# Designing an antibody Fv against a glutamine amidotransferase domain

Target, a CobB/CobQ-like glutamine amidotransferase domain-containing protein from an Actinomycetes bacterium: MIKLFSFEPYYFNNNGDQGNLEVVEFLLTEQGIRFKESVTIEDADFVLIGDASKAVMEEYSKQLGKLHKPIAARYKQGLPTLLVGSAYEFFAETLGLQYRQQTRESKFVTTQDGYFGYRNSDKTLPACFVKDAFVATSLFGPVLIKNPELLERIITGLSGKLNLPKTVIELIETIRSQNG

Starting Fv: VH: DVQLQESGPSLVKPSQTLSLTCSVTGDSVTNDKWSWIRKFPGNRLEYMGYVLSNGGALYNPSLKSRISITRDTSKNQYYLDLNSVTTEDTATYYCANRAGNYWGQGTLVTVSA VL: DIVLTQSPATLSVTPGNSVSLSCRASQSLLLGVHWYQQKSHESPRLLIKAASILNSGIPSRFSGSGSGTDFTLSINSVETEDFGMYFCQQPFFLPRTFGGGTKLEIK

Here is the predicted structure of the unmutated complex.
Amino acid sequence: MIKLFSFEPYYFNNNGDQGNLEVVEFLLTEQGIRFKESVTIEDADFVLIGDASKAVMEEYSKQLGKLHKPIAARYKQGLPTLLVGSAYEFFAETLGLQYRQQTRESKFVTTQDGYFGYRNSDKTLPACFVKDAFVATSLFGPVLIKNPELLERIITGLSGKLNLPKTVIELIETIRSQNG
Amino acid sequence: DVQLQESGPSLVKPSQTLSLTCSVTGDSVTNDKWSWIRKFPGNRLEYMGYVLSNGGALYNPSLKSRISITRDTSKNQYYLDLNSVTTEDTATYYCANRAGNYWGQGTLVTVSA
Amino acid sequence: DIVLTQSPATLSVTPGNSVSLSCRASQSLLLGVHWYQQKSHESPRLLIKAASILNSGIPSRFSGSGSGTDFTLSINSVETEDFGMYFCQQPFFLPRTFGGGTKLEIK
């Protein structure tokens, strides 16, 4: 039984970040793999923390602060995790990253490692920071559907096998060609 | 086989709470996400929300202040409570699993003085 | 909220002919839409998952296609049992939303 954790999904859902979880759940279902929501981050096989407004980040800062240790442990082991936008920035030092303010980038990018998405960030952090199945990104929207390698890392980390249906692969390729 | 059945009143007065029960057989209510969906006169469907496998719920923001979806694991049931109803809440109410494979038969609830 | 616009509202067809039903989304969708059929006095029946995946037990005359914002349900050689309402539904963004429906009726 795979356990999934999403931190405050109504609030940490700028630009539809919870769609990443919906896609993971759909693919697990299509493979016949059962899953449940986890109450705690420590019990979770997959962790999602989406992007949130400045006001929401301030409101939840205490609760997010309690997650530094489990996030560090997940990063060390490369466990299935997705941190998006403000969550990435919040945990950046925990991941060993330093950054500064920069002029806001708001455009589609392809990183040196080939990750594609809409970057909207005023920080010097790498657009994607990846260790095995641990992913932190400033790329907006459901990044996993746009990047089959990232989706494969997370699904393999959860199920131990890679079985994306051919129709899903074709759809992802279509989405990338339209946005490229 | 999974089967869902709605039960509850067919008539509710304005300002009251509409309360429905969905009985689940063939699977545990803890093993899936379970939804309430309603169909208004004129064939418009609205996804009201769903209860998560851990007992939490996600609601359509248009209903957030009025809606509660809960479950009882010992009875293998989940519930809809919709507060402060008006005649605009008249609809056929369905329970379904979130994937949409299994639906109840639907129950018409009329909100009328 | 993501708005799904279905067209036409009503489609009249003679059994044996083929039809296509349109669903347009107000923004790009992830894996696309689900398609449901609802006949009179029945519950919705899931036909197609994620734009193009045929649900178990659904006849092969049903197929789905499309990506981004434009999706199509096709019924090859319509049978008399196919008449009823058809809804698209997006399952990947919160809140989940349905299209307004297309009524398929006998010509």
């Amino acid at each position: 039984m795979i356990k999934l954790f999403s931190f405050e999904p109504y609030y940490f859902n700028n630009n539809g970040d919870q769609g990443n979880l919906e896609v993971v759940e759909f693919l697990l279902t299509e493979q016949g793999i059962r899953f449940k929501e986890s109450v705690t981050i420590e019990d979770a096989d997959f962790v999602l923390i989406g992007d949130a407004s400045k006001a929401v980040m301030e409101e939840y800062s205490k609760q997010l602060g309690k997650l530094h240790k489990p996030i560090a442990a997940r990063y060390k082991q490369g466990l299935p995790t997705l941190l998006v936008g403000s969550a990435y920035e919040f945990f950046a030092e925990t991941l060993g990253l330093q950054y500064r303010q920069q002029t806001r980038e708001s455009k589609f990018v392809t990183t040196q490692d080939g990750y594609f998405g809409y970057r909207n960030s005023d920080k010097t952090l790498p657009a994607c920071f990846v260790k095995d199945a641990f992913v932190a990104t400033s790329l907006f929207g459901p990044v996993l559907i746009k990047n089959p390698e990232l989706l494969e890392r997370i699904i393999t980390g959860l199920s131990g096998k890679l079985n994306l249906p051919k129709t899903v692969i074709e759809l992802i390729e279509t989405i990338r060609s339209q946005n490229g | 086989d999974v089967q869902l059945q709605e039960s509850g009143p067919s008539l509710v007065k304005p300002s009251q709470t509409l309360s429905l029960t969905c009985s689940v057989t063939g699977d545990s209510v803890t093993n899936d996400k379970w939804s309430w969906i309603r169909k208004f006169p004129g064939n418009r469907l609205e996804y009201m929300g769903y209860v998560l496998s851990n007992g939490g719920a996600l609601y359509n923001p248009s209903l957030k202040s009025r809606i509660s979806i809960t479950r009882d694991t010992s009875k293998n049931q989940y519930y809809l409570d919709l507060n402060s109803v008006t005649t605009e809440d008249t609809a056929t109410y369905y329970c379904a699993n979130r994937a949409g494979n299994y639906w109840g038969q639907g129950t018409l609830v009329t909100v009328s003085a | 909220d993501i708005v799904l616009t279905q067209s036409p509202a009503t489609l009249s067809v003679t059994p044996g002919n083929s039809v296509s039903l349109s669903c347009r989304a107000s923004q790009s969708l992830l894996l696309g839409v689900h398609w449901y059929q609802q006949k009179s006095h029945e519950s919705p029946r899931l036909l197609i998952k994620a734009a193009s995946i045929l649900n178990s037990g659904i006849p092969s005359r049903f197929s789905g296609s499309g990506s981004g914002t434009d999706f199509t349900l096709s019924i090859n050689s319509v049978e008399t049992e196919d008449f009823g309402m058809y809804f698209c539904q997006q399952p990947f963004f919160l809140p989940r939303t349905f299209g307004g429906g297309t009524k398929l009726e006998i010509k």

The site is largely helical, with a hydrophobic patch around Val23, Phe26, Ile145 and Leu171 and acidic residues at Glu22, Glu25, Glu30 and Glu37. The heavy chain (HC) mainly meets the acids, and the light chain (LC) covers the patch. Binder residues carry HC or LC and are numbered sequentially along each chain; unmarked residues are the target's.

All structures and binding outcomes here are computer predictions, not measurements. Each trial modifies the best design so far, called the incumbent, and is compared with it.

## Trial 1: LC L94P

LC Leu94, in CDR-L3, rests against Gln18. Would proline strengthen the predicted grip?

Yes, modelled binding strengthens, and this variant becomes the incumbent. The proline lies against Gly16 and Gly19, and the pose shifts, bringing HC Leu58 onto Gln18. A compact ring may suit the exposed backbone around these glycines while stiffening the loop.

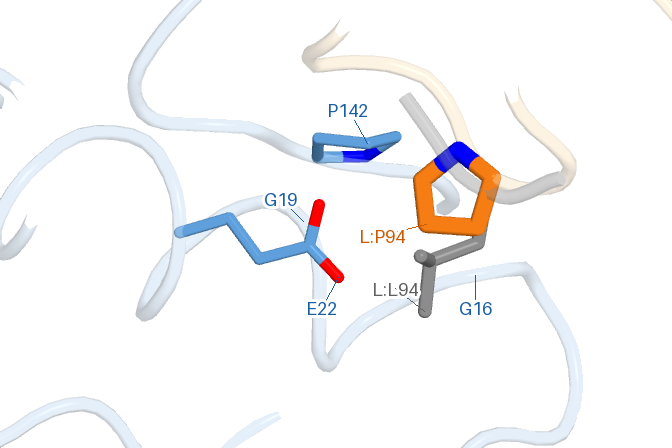
LC L94P near Gly16, Gly19, Glu22 and Pro142, with the old binder overlaid on the new pose, the old side chain gray, the new one orange and target residues blue. In every panel, a dashed line is a polar contact in that particular model; a bond that most other predictions lack is treated as absent in the text.

## Trial 2: LC K49L

Framework residue LC Lys49 touches Phe26 and forms a salt bridge with Glu30. Does leucine improve predicted binding, or is it a liability?

It is a large predicted liability, and the incumbent stays. The variant cannot be placed reliably on the target. Lysine probably fits because it offers both a hydrocarbon stem for the ring and a charged tip for the acid, which leucine lacks.

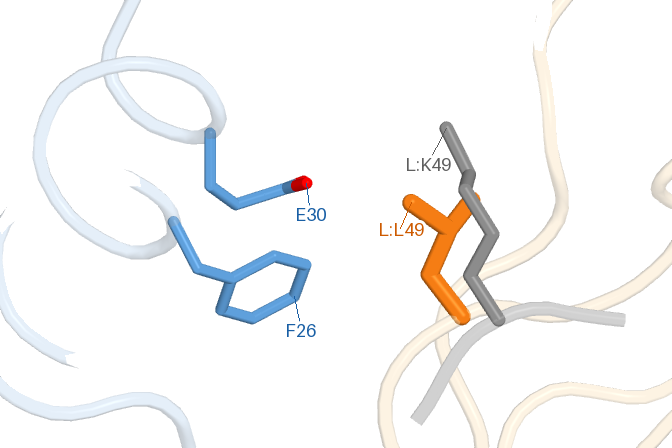
LC K49L with Phe26 and Glu30.

## Trial 3: HC L52R + HC L58I + LC L30G

In CDR-H2, HC Leu52 touches Pro9, and HC Leu58 touches Pro9 and Gln18. In CDR-L1, LC Leu30 meets Ile145, Pro148 and Val168. Is the combination predicted to bind more strongly, more weakly or the same?

More strongly, by prediction, and all three replacements carry forward. HC Arg52 adds a salt bridge to Glu37, and both it and HC Ile58 contact Pro9. The backbone of LC Gly30 hydrogen-bonds to Gln178, while neighbouring LC Leu31 reaches Leu171. Charge pairing and a less crowded loop may both help, but their shares cannot be separated.

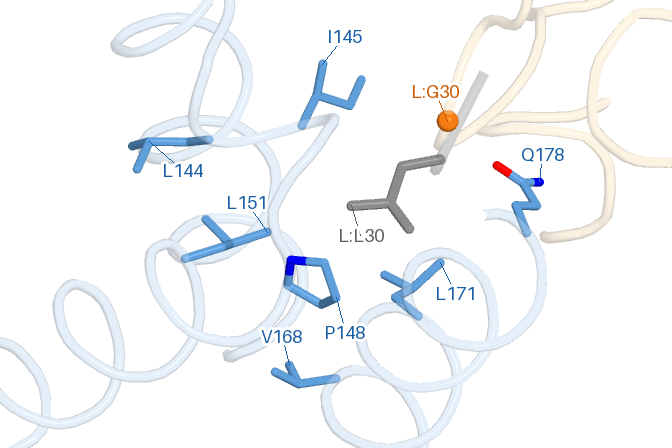
LC L30G with target residues including Ile145, Pro148, Val168 and Gln178.

## Trial 4: LC P94D

LC Pro94 sits against Gly16 and Gly19. Does aspartate leave the computed affinity intact?

No, computed affinity drops, so proline stays. Aspartate hydrogen-bonds to Asn13 but leaves the glycines. That bond apparently cannot repay the lost fit, and a negative charge may be unwelcome on this acidic face.

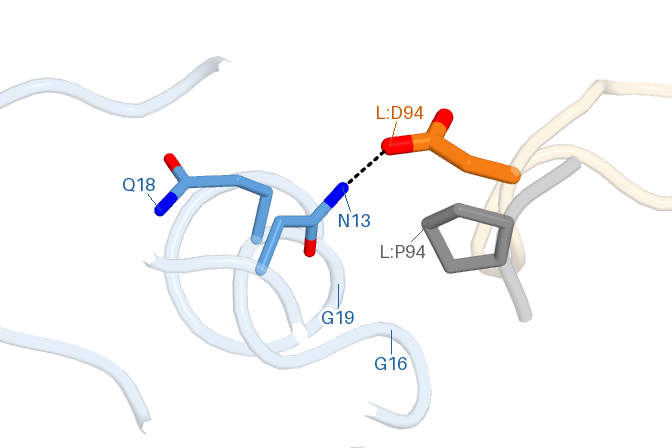
LC P94D with Asn13, Gly16, Gln18 and Gly19.

## Trial 5: HC R52L + LC G30D + LC F93Y

HC Arg52 touches Pro9 and pairs with Glu37, LC Gly30 bonds to Gln178, and LC Phe93 covers Pro142 and Ile145. Is this variant expected to be at least as good as the incumbent?

No, its predicted binding falls far short, and it is dropped. LC Asp30 gains a salt bridge with Lys146 and touches Ile145 and Ile175, while LC Tyr93 keeps the same partners. However, position 30 loses its Gln178 bond, HC Leu52 cannot pair with Glu37, and HC Arg98 releases Glu22. Together these losses plausibly outweigh the gains.

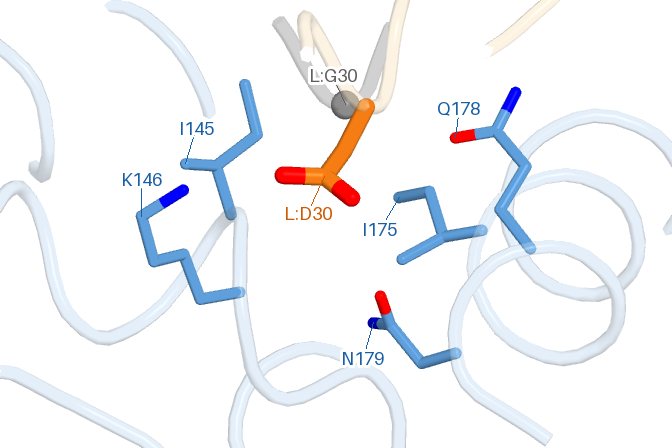
LC G30D with Ile145, Lys146, Ile175, Gln178 and Asn179.

## Trial 6: HC R98H + LC L31F

HC Arg98, in CDR-H3, forms salt bridges with Glu22 and Glu25. LC Leu31 contacts Ile145, Leu171 and Ile175. Should this pair be prioritized for making?

Yes, predicted binding rises, and the pair joins the incumbent. HC His98 gives up the salt bridges but nestles against Glu22 with a hydrogen bond. LC Phe31 keeps leucine's partners and adds Val23, Phe26, Leu27 and Leu151. Filling this hydrophobic pocket is a plausible explanation, though neither replacement is tested alone.

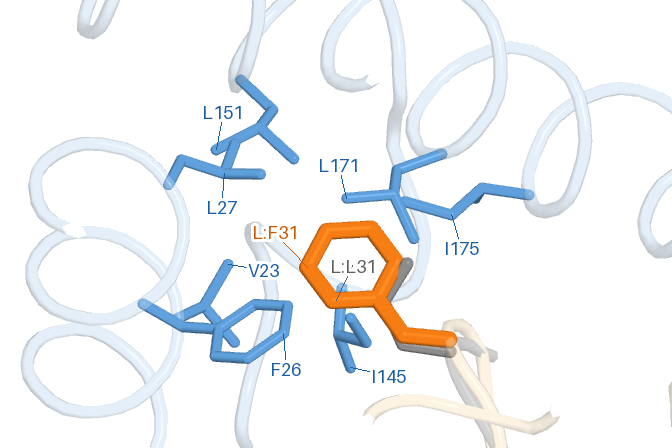
LC L31F with Val23, Phe26, Leu27, Ile145, Leu151, Leu171 and Ile175.

## Trial 7: HC R52K + LC F93P

HC Arg52 engages Pro9 and Glu37, and LC Phe93 lies on Pro142 and Ile145. Would these replacements tighten the modelled hold?

No, the modelled hold weakens sharply, and neither is kept. No dependable binding arrangement emerges. Lysine retains the charge but has less reach, while proline removes an aromatic surface and constrains CDR-L3. Either could be responsible.

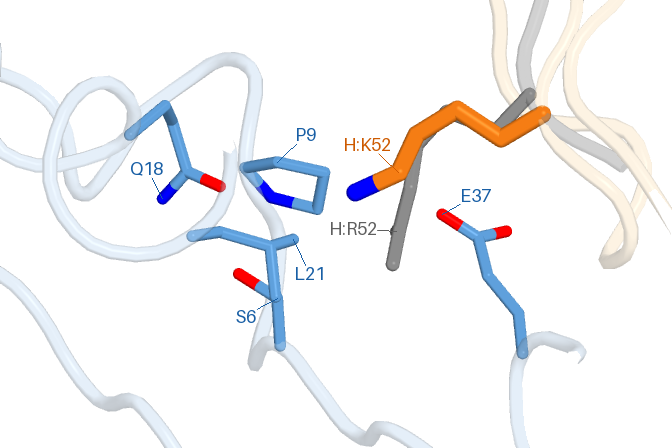
HC R52K with Ser6, Pro9, Gln18, Leu21 and Glu37.

## Trial 8: HC K33P + LC L29P

HC Lys33, in CDR-H1, bridges Glu25 and Glu37, whereas LC Leu29 only grazes Ile145 and Gln178. Do two prolines help predicted binding or hurt it?

They hurt predicted binding, so the incumbent stands. Neither holds a lasting target contact. HC Arg52 picks up Glu25 and Leu21, but LC Phe92 loses Glu22. Removing the lysine's charge is a likely cost, and either proline could also distort its loop.

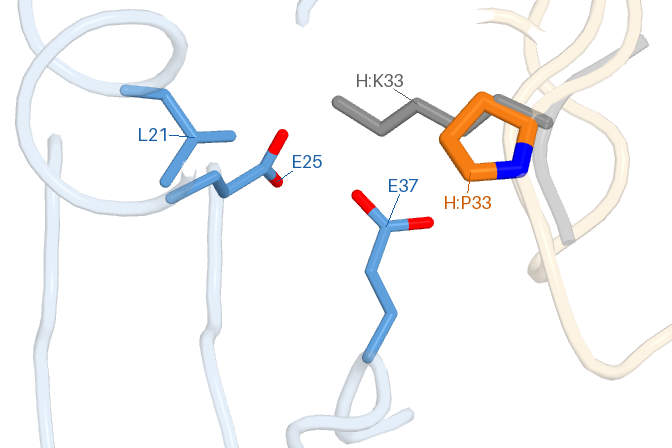
HC K33P with Leu21, Glu25 and Glu37.

## Trial 9: HC Y50W + HC Y59F + LC I53F

HC Tyr50 brushes Glu22, HC Tyr59 rests on Tyr10, and LC Ile53, in CDR-L2, touches Leu171. Which predicted bin fits: stronger binder, weaker binder or no change?

A much weaker binder is predicted, and the set is discarded. The HC positions contact much what they did before. LC Phe53 spreads over Phe26, Pro165, Thr167, Val168 and Leu171, but LC Ser28 and LC Gly30 lose their bonds to Gln178, and LC Lys49 leaves Phe26. The added bulk may unseat the light chain, although no single replacement can be blamed.

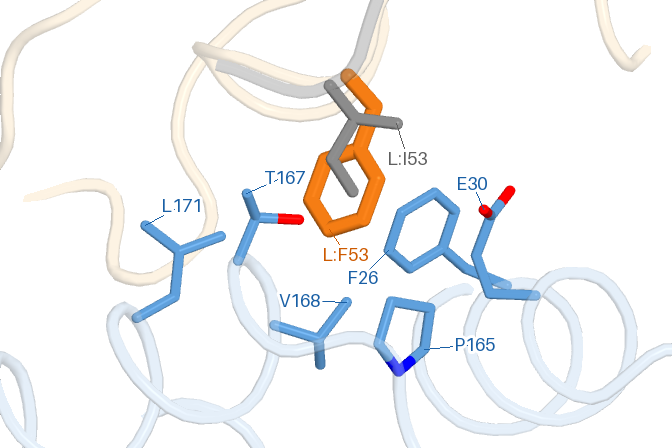
LC I53F with Phe26, Glu30, Pro165, Thr167, Val168 and Leu171.

## Trial 10: LC F92Y

LC Phe92, in CDR-L3, lies against Glu22, Val23 and Phe26. Does the expected affinity survive an added hydroxyl?

No, expected affinity falls, and phenylalanine remains. Tyrosine makes only glancing contact with Gly19, Val23 and Pro142. The spot seems to fit the plain ring closely, with little room for a polar tip.

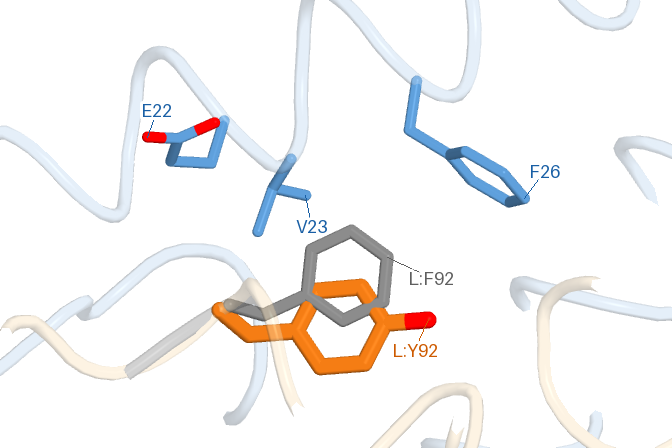
LC F92Y with Glu22, Val23 and Phe26.

## Trial 11: LC K49R + LC A50S + LC F92L

All three original residues touch Phe26. LC Lys49 also pairs with Glu30, and LC Phe92 meets Glu22 and Val23. Does the variant at least match the incumbent's predicted binding?

No, the prediction is far below that bar, so it is set aside. Its position on the target is too uncertain to assign contacts. Each replacement looks conservative, but changing shape or polarity all around Phe26 may spoil a close fit.

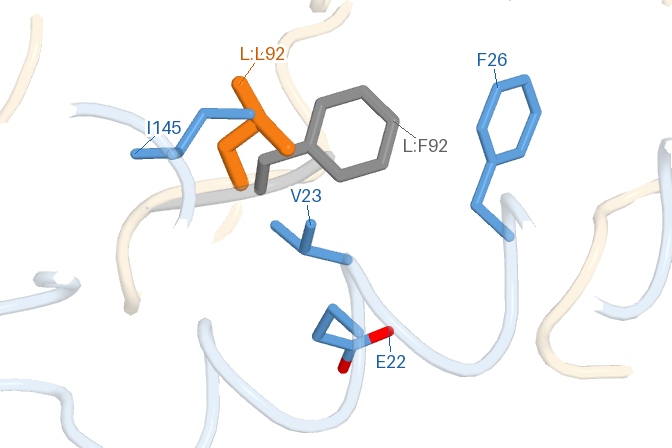
LC F92L with Glu22, Val23, Phe26 and Ile145, the variant overlaid on the earlier design's pose.

## Trial 12: LC P91I + LC F92S

LC Pro91 just reaches Glu22, beside LC Phe92 on Glu22, Val23 and Phe26. Does this pair deserve priority?

No, computed binding falls steeply, and the incumbent holds. The model finds no trustworthy placement. Serine cannot supply the ring's nonpolar surface, and removing the proline may also reshape CDR-L3.

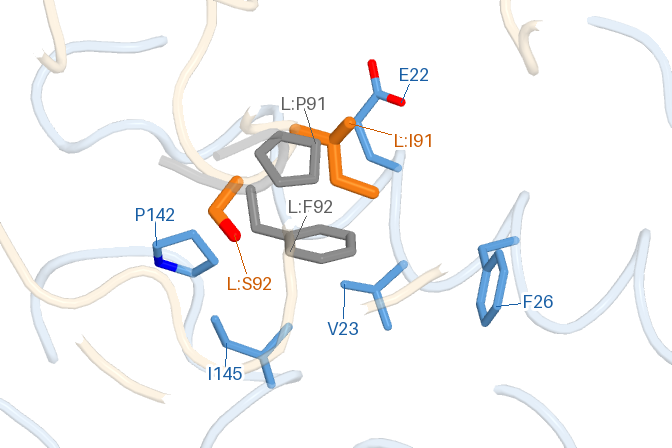
LC F92S + LC P91I with Glu22, Val23, Phe26, Pro142 and Ile145.

## Trial 13: HC Y50R + LC I53K + LC F92Y

HC Tyr50 skims Glu22, LC Ile53 meets Leu171, and LC Phe92 contacts Glu22, Val23 and Phe26. Would this set strengthen the predicted grip?

No, the predicted grip is much weaker, and nothing carries forward. HC Arg50 pairs with Glu22 and LC Lys53 with Glu30, but LC Tyr92 holds only Val23. HC Lys33 loses Glu37, and LC Lys49 loses Phe26. The tyrosine is already unfavorable alone, and the extra charges may disturb existing contacts.

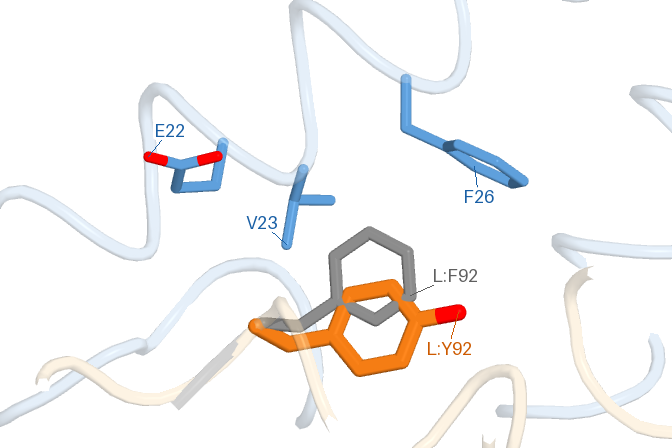
LC F92Y with Glu22, Val23 and Phe26.

## Trial 14: LC F31I

LC Phe31 occupies the pocket lined by Val23, Phe26, Leu27, Ile145, Leu151, Leu171 and Ile175. Is isoleucine a predicted improvement or a liability?

It is a predicted liability, so phenylalanine is retained. Isoleucine touches only Ile175. Hydrophobicity alone seems insufficient, since the shorter, branched side chain does not reach across the pocket.

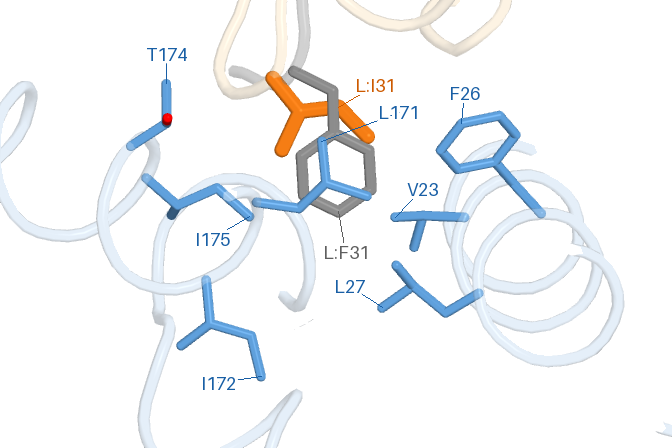
LC F31I with target residues including Val23, Phe26, Leu27, Leu171 and Ile175.

## Trial 15: HC Y50Q + LC F92M

HC Tyr50 sits at the edge of Glu22, while LC Phe92 presses on Glu22, Val23 and Phe26. Is the predicted result a stronger binder, a weaker one or no change?

The prediction is a far weaker binder, and the incumbent stays. HC Gln50 finds no stable partner, and LC Met92 moves to Gly16 and Pro142. The pose shifts: HC Asp27 pairs with Arg34, but HC contacts with Pro9, Tyr10 and Glu22 are lost. Losing the ring at LC 92 may loosen the register, though the glutamine could contribute.

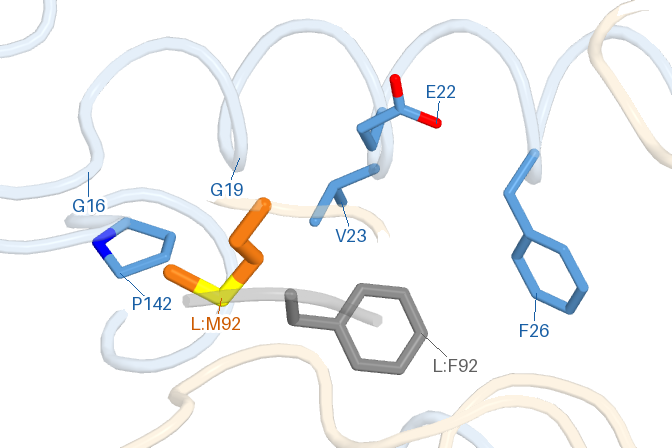
LC F92M with Gly16, Gly19, Glu22, Val23, Phe26 and Pro142.

## What the target wants

The best design comes from trial 6 and carries HC L52R + HC L58I + HC R98H + LC L30G + LC L31F + LC L94P. Its modelled interface is confident, and its predicted binding is far better than the starting Fv's.

Final Fv: VH: DVQLQESGPSLVKPSQTLSLTCSVTGDSVTNDKWSWIRKFPGNRLEYMGYVRSNGGAIYNPSLKSRISITRDTSKNQYYLDLNSVTTEDTATYYCANHAGNYWGQGTLVTVSA VL: DIVLTQSPATLSVTPGNSVSLSCRASQSLGFGVHWYQQKSHESPRLLIKAASILNSGIPSRFSGSGSGTDFTLSINSVETEDFGMYFCQQPFFPPRTFGGGTKLEIK

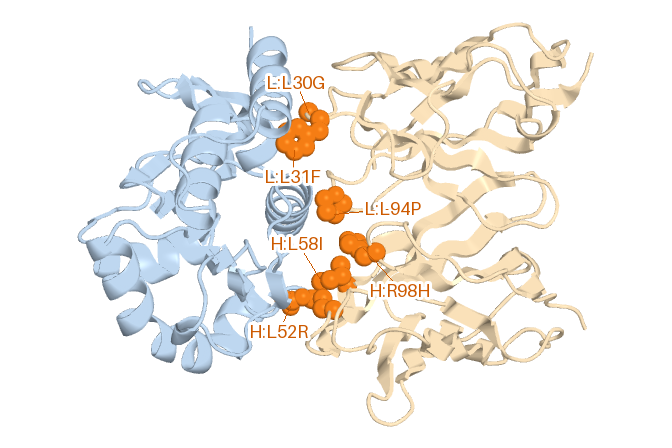
The final complex, with the target pale blue, the binder pale orange and side chains that differ from the start as orange spheres.

The predictions favor phenylalanine at LC 31 to fill the hydrophobic pocket and at LC 92 against Val23 and Phe26. They favor proline at LC 94 beside Gly19, and lysine at LC 49 to span Phe26 and Glu30. Single replacements support each of these choices.

Other preferences rest on combined replacements and are less certain. They include positive charges at HC Lys33 and HC Arg52 facing Glu25 and Glu37, HC His98 bonding to Glu22, LC Gly30 offering its backbone to Gln178, and LC Phe93 covering Pro142 and Ile145.

The predictions argue against shrinking LC 31, making LC 49 nonpolar, putting an acid at LC 94 or adding even a hydroxyl at LC 92. They also caution against adding bulk or salt bridges at the expense of contacts already in place.